# Reshaping a nanobody against a DUF86 protein

The target, a DUF86 domain-containing protein from the Bacteroidota/Chlorobiota group: MTLKKRNYRIYLEDIHLSMTRIVEYVGDISFDGFKQNHLIIDAVVRNFEIIGEASKNIPEQIKEKYPEIPWKKMYSLRNLMSHEYFGVDYEMIWEIITSDLPQNIKDMSKILKAE

The starting binder, a 126-residue nanobody: QVQLVESGGGLVQAGGSLRLSCAVSGRTSSLSIFGWFRQAPGKEREFVAGIRRSGISTYVADSAKGRFTISRDNAKNSVYLQMDSLKPEDTALYYCAAIKTNWIYDIGDLENYDYWGQGTQVTVSS

The site is mostly helical. The binder's CDR2 loop meets target E91, M92, E95 and S99. In CDR3, binder W103 sits among hydrophobic residues including target F48, M74, I96 and L101, flanked by the charged K73 and D100.

Numbering runs sequentially along each chain, without an antibody scheme. All structures and binding effects here are predicted, not measured. Each mutant is made from, and compared with, the best design so far: the incumbent.

## I56R and I104V

Q: What comes of arginine in CDR2 and a shorter side chain in CDR3?

A: Predicted binding is much stronger, and both changes carry forward. Binder residue 56 still only grazes target E91, and V104 rests on target K73 as isoleucine did. Nearby, binder T101 gains contact with target P70 and K73, while W103 trades K73 for target I51. CDR3 may settle better, but neither change can be credited alone.

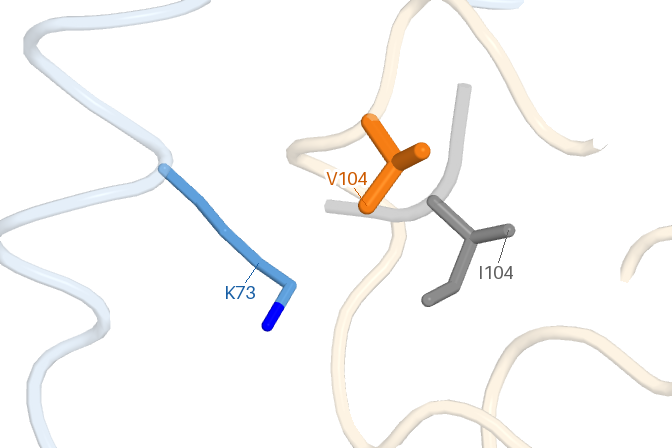
I104V beside target K73, with the old side chain gray, the new one orange and target residues blue. These views use one predicted model apiece and draw its polar contacts as dashes; only those that persist from model to model count as bonds in the text.

## S54R and N112M

Q: How do longer side chains at 54 and 112 fare?

A: The pair is computed to be favorable and joins the incumbent. Binder S54 hydrogen-bonded to target E95, whereas arginine reaches target S99. M112 keeps asparagine's packing and backbone hydrogen bond with target K73. Binder R56 and S57 also gain backbone hydrogen bonds to target E91, which may anchor CDR2.

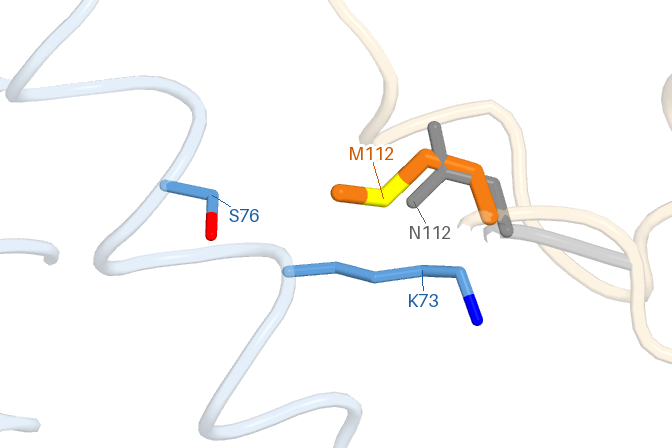
N112M with target K73 and S76.

## Y59W and Y105F

Q: What if two tyrosines become other aromatics?

A: The mutant is inferior by the score. Binder Y59, beside CDR2, hydrogen-bonds to target D89, which tryptophan only brushes. In the incumbent, CDR3's Y105 lies against target L80, M81, E84 and M92, but phenylalanine packs on target S76 instead. Either loss could matter.

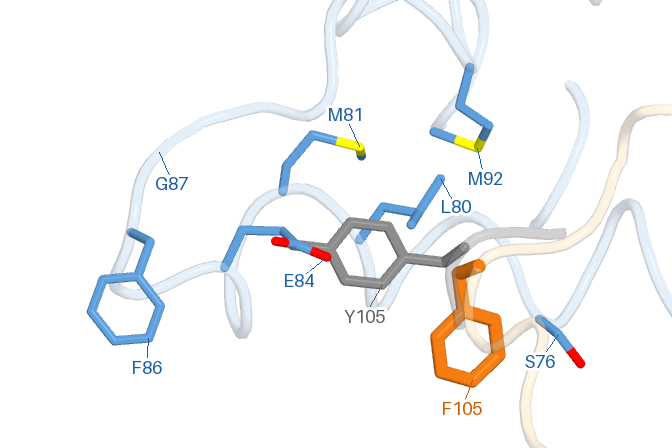
Y105F with target S76, L80, M81, E84 and M92.

## N102D and D106E

Q: What do an added acid and a longer one do in CDR3?

A: The predicted effect is strongly negative. Binder N102 packs on target E95, I96 and D100, with side-chain and backbone hydrogen bonds to D100. Aspartate keeps only the backbone bond and brings its charge near both target acids, so repulsion is a likely cause. Binder E106 gains a contact with target L80.

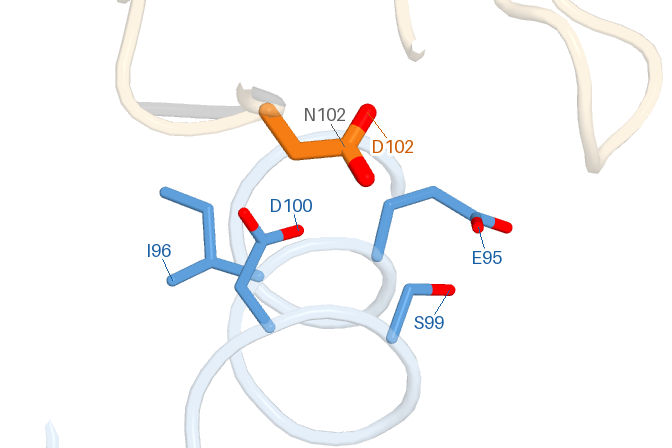
N102D among target E95, I96, S99 and D100.

## Y59D and Y105D

Q: Can aspartates stand in for these tyrosines?

A: The changes are predicted to be deleterious. Binder D59 loses the bond to target D89. D105 still touches target L80 and M92 but sits near D89, where like charges probably clash. Binder S57 loses its backbone bond to target E91.

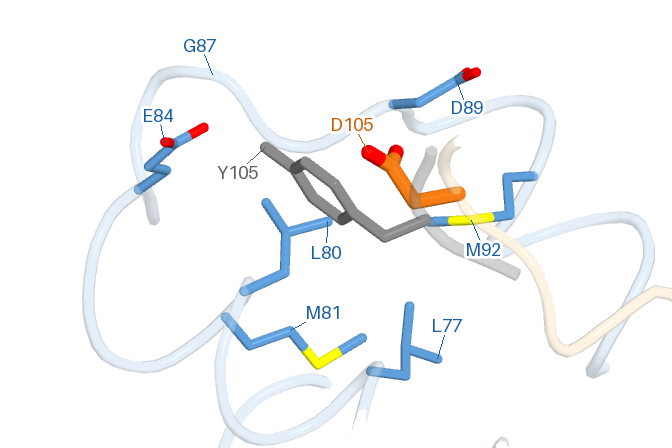
Y105D with target L80, M81, D89 and M92.

## R52L and Y105N

Q: What follows from leucine at 52 and asparagine at 105?

A: The pair is predicted to be neutral, so the incumbent stays. Binder R52 leans on target M92 and E95, while leucine touches target E91. N105 exchanges tyrosine's contacts for target L77 and a hydrogen bond to the backbone of target S76. Binder Y59 and I107 now cover M92, perhaps compensating.

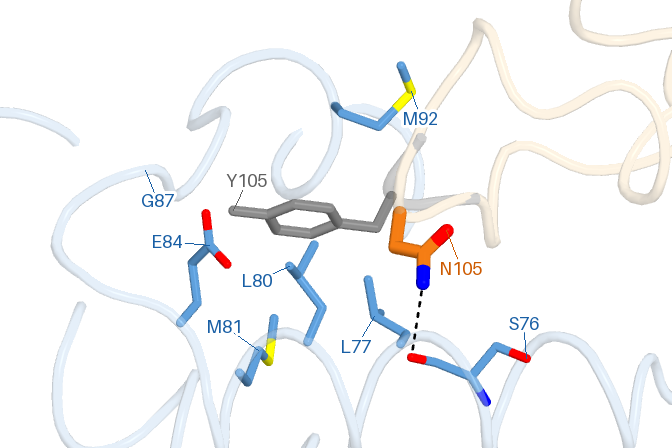
Y105N with target S76, L77, L80 and M92.

## G55R and Y105F

Q: How does arginine at CDR2's G55 combine with phenylalanine at 105?

A: Predicted binding is much weaker. Binder G55 hardly meets the target, whereas arginine packs on target F31 and E95. F105 retains only target L80 and M92. Both CDR2 backbone bonds to target E91 disappear, suggesting that the added bulk displaces the loop.

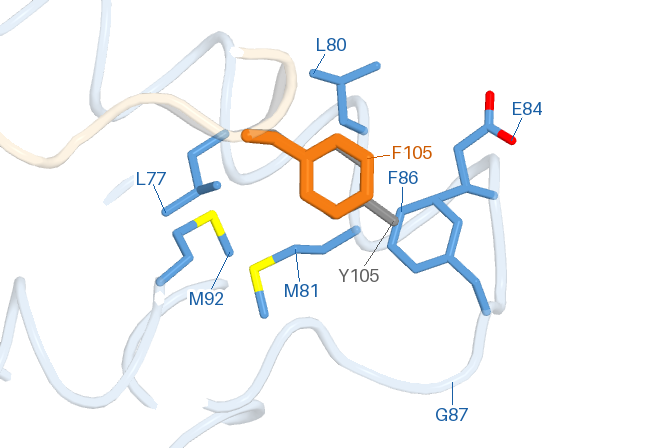
Y105F with target L80, M81, E84 and M92.

## W103F and Y105F

Q: What happens with phenylalanine at both 103 and 105?

A: The mutant is far inferior by the score, and its placement is too uncertain to assign contacts. In the incumbent, binder W103 fills a hydrophobic pocket and hydrogen-bonds to target N104. Phenylalanine is smaller and cannot donate that bond, a plausible cost, though Y105F may contribute.

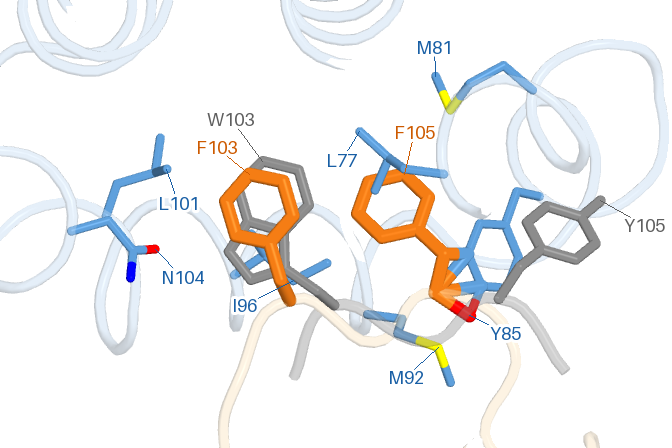
W103F and Y105F with target L77, M81, M92, I96, L101 and N104.

## N102K and Y105W

Q: What about lysine near the target's acids, plus a larger ring at 105?

A: The combination is computed to be highly unfavorable. Binder K102 touches target D100 but loses asparagine's hydrogen bonds to it, making a backbone bond to target K73 instead. W105 lies along target K73, S76, L77 and L80. The binder shifts and loses both backbone bonds to target E91. An opposite charge apparently does not guarantee a fit.

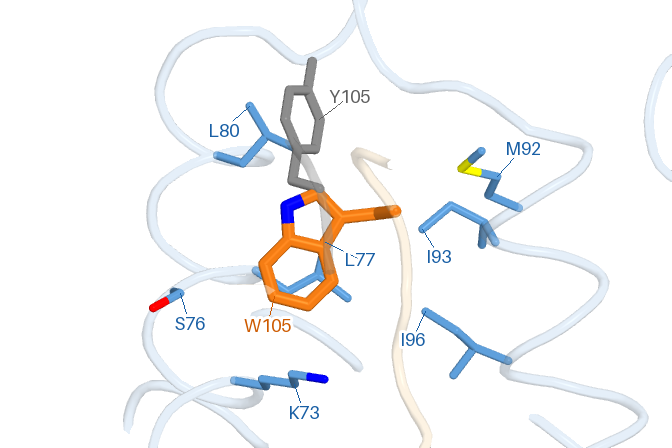
Y105W with target K73, S76, L77 and L80.

## N102D and D114L

Q: What if CDR3 gains an acid at 102 and loses one at 114?

A: The predicted effect is large and negative, and no reliable binding pose emerges. Binder D114 forms a salt bridge with target K73, which leucine cannot. D102 would again face target E95 and D100, so both changes are suspects.

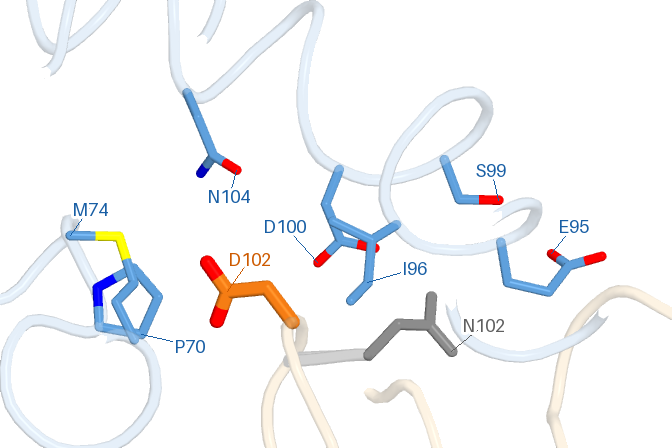
N102D, with the mutant laid onto the earlier design's pose, near target E95, I96 and D100.

## R56I and Y105R

Q: What does restoring isoleucine at 56 do alongside arginine at 105?

A: Predicted binding is about the same, and neither change is kept. Binder I56 preserves the bond to target E91, which needs only the backbone. R105 keeps contact with target M92 and hydrogen-bonds to the backbone of target N79. Binder Y59 loses its bond to target D89 with no evident net cost.

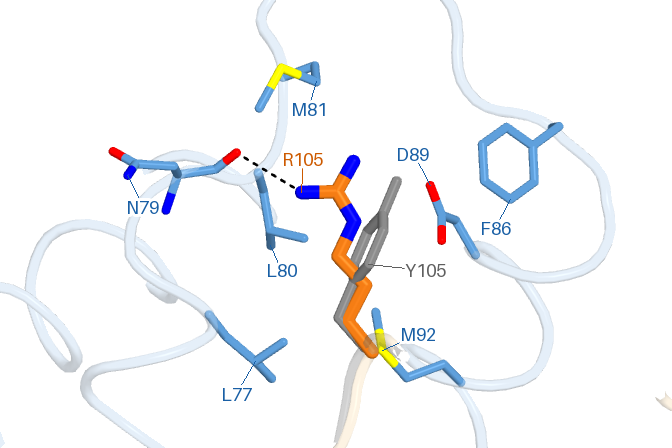
Y105R with target N79, L80, M81 and M92.

## R56S and V104K

Q: How do serine at 56 and lysine at 104 fare?

A: They are predicted to be severely deleterious, leaving no trustworthy pose. Binder V104 rests on target K73, so a lysine there might be repelled. Serine could in principle keep the backbone bond to target E91, but its effect cannot be separated.

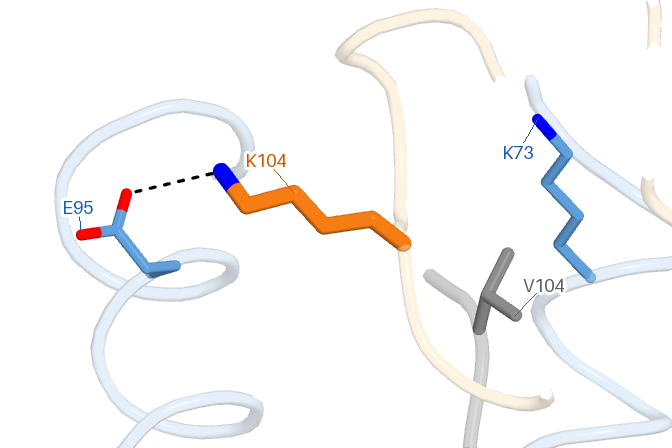
V104K with target K73 and E95.

## R52K and D114S

Q: What results from lysine at 52 and serine at 114?

A: The mutant is computed to be very unfavorable. Binder K52 forms a salt bridge with target E95 where arginine packed, but S114 gives up the bridge to target K73. The binder moves, and R56 and S57 lose their hydrogen bonds to target E91. The new ion pair seems a poor trade.

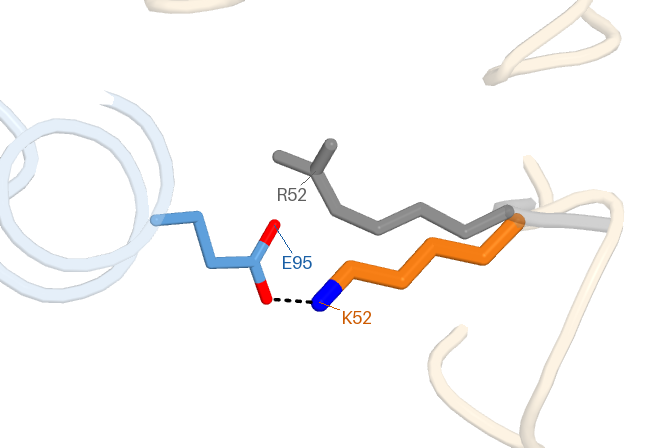
R52K beside target E95, with the old binder laid onto the new pose.

## R54Y and G55L

Q: What do tyrosine and leucine do side by side in CDR2?

A: Predicted binding is weaker. Binder Y54 swaps the hydrogen bond to target S99 for packing on S99 and E95. L55 contacts target F31, E91, W94 and E95, and both new residues make backbone bonds to E95. The two backbone bonds to E91 vanish, however, and may be worth more.

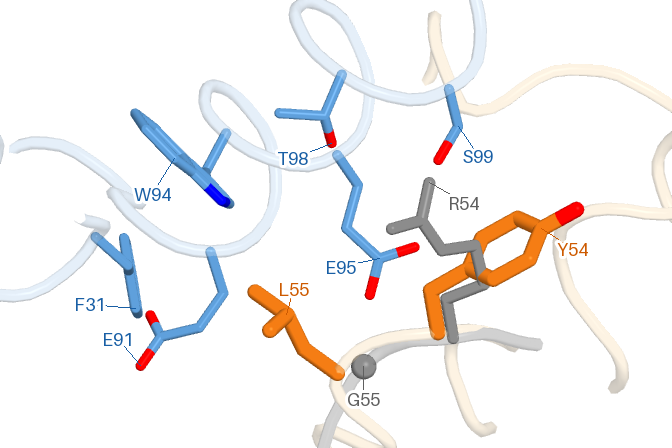
G55L and R54Y with target F31, E91, W94, E95 and S99.

## R56H and T101Y

Q: What if positions 56 and 101 both take rings?

A: The score rates this mutant far inferior. Binder T101 packs on target K73 and hydrogen-bonds to target D100, while tyrosine merely rests on target P70 and D100. H56 has no stable contact, and binder S57's backbone bond to target E91 goes too. Both loops appear to lose their grip.

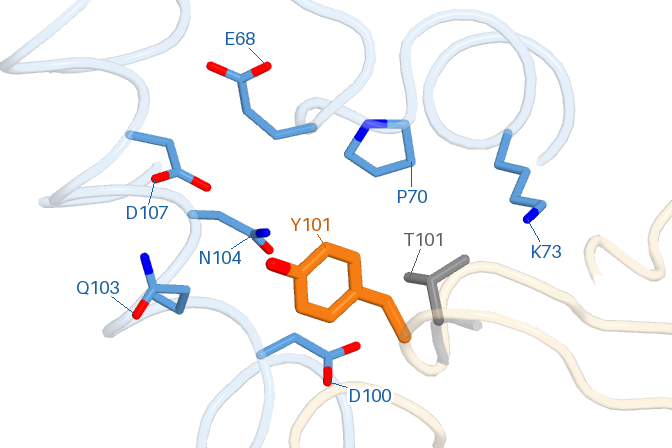
T101Y with target P70, K73 and D100.

## R54Y and Y59H

Q: How does tyrosine at 54 pair with histidine at 59?

A: The predicted effect is neutral, and the incumbent remains. Binder Y54 and H59 only skim the target, giving up hydrogen bonds to target S99 and D89. Binder S57 loses its side-chain bond to target E91, but the backbone bonds survive. Those side-chain bonds look dispensable here.

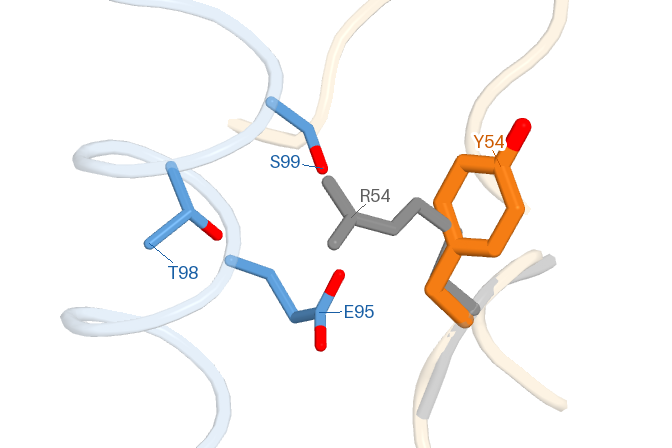
R54Y with target E95, T98 and S99.

## G55V and Y59F

Q: What follows from valine at 55 and removing the hydroxyl at 59?

A: The pair is predicted to be deleterious. Binder F59 loses touch with target D89. V55 packs on target E91 and E95 and makes a backbone bond to E95, but both backbone bonds to E91 go, as with arginine and leucine at 55. Glycine may be what lets this loop sit properly.

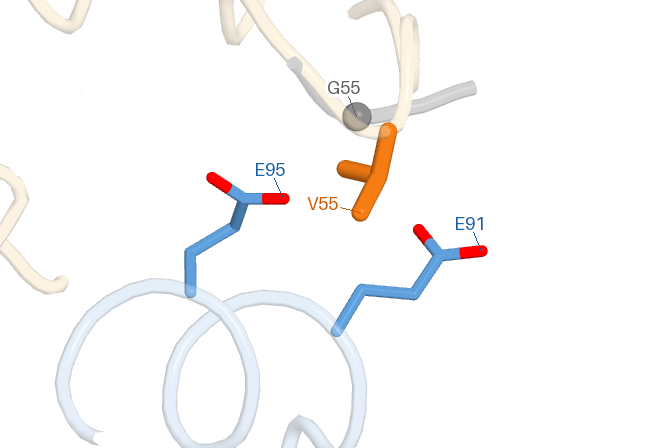
G55V with target E91 and E95.

## The final design

The best design carries S54R, I56R, I104V and N112M. Its modelled interface is confident, and its predicted binding is much stronger than the start's.

Its sequence: QVQLVESGGGLVQAGGSLRLSCAVSGRTSSLSIFGWFRQAPGKEREFVAGIRRRGRSTYVADSAKGRFTISRDNAKNSVYLQMDSLKPEDTALYYCAAIKTNWVYDIGDLEMYDYWGQGTQVTVSS

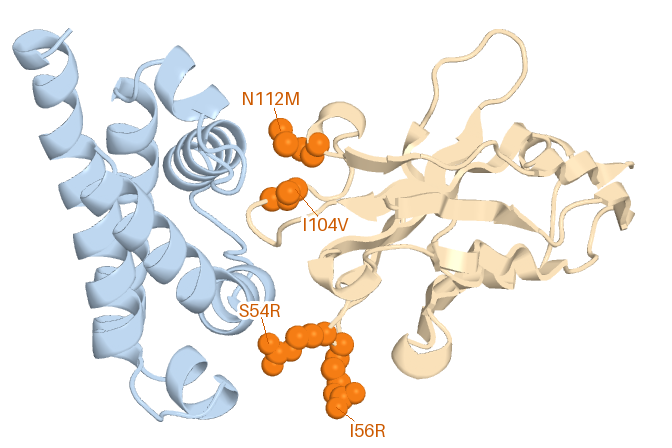
The final complex, with the target pale blue, the binder pale orange and side chains that differ from the start as orange spheres.

## What this target wants

Every mutant changes two residues, so single-position lessons are inferences. In CDR3, the predictions favor tryptophan at binder 103, filling the pocket of target F48, I51, P70, M74, I96 and L101. They favor small, uncharged hydrogen-bonding residues at binder 101 and 102 for target D100. Around target K73, they favor valine at binder 104, methionine at 112 and an acid at 114.

In CDR2, the predictions favor glycine at 55 and backbone bonds from 56 and 57 to target E91. Every mutant seen to lose either bond fares worse. Binder 52, 54, 56 and 59 each accept an alternative in some pairing, as does 105, where asparagine and arginine appear in neutral mutants.

The things to avoid are acids at binder 102 or 105, lysine at 102 or 104, a smaller ring at 103, phenylalanine or tryptophan at 105, and extra packing that costs CDR2 its hold on target E91.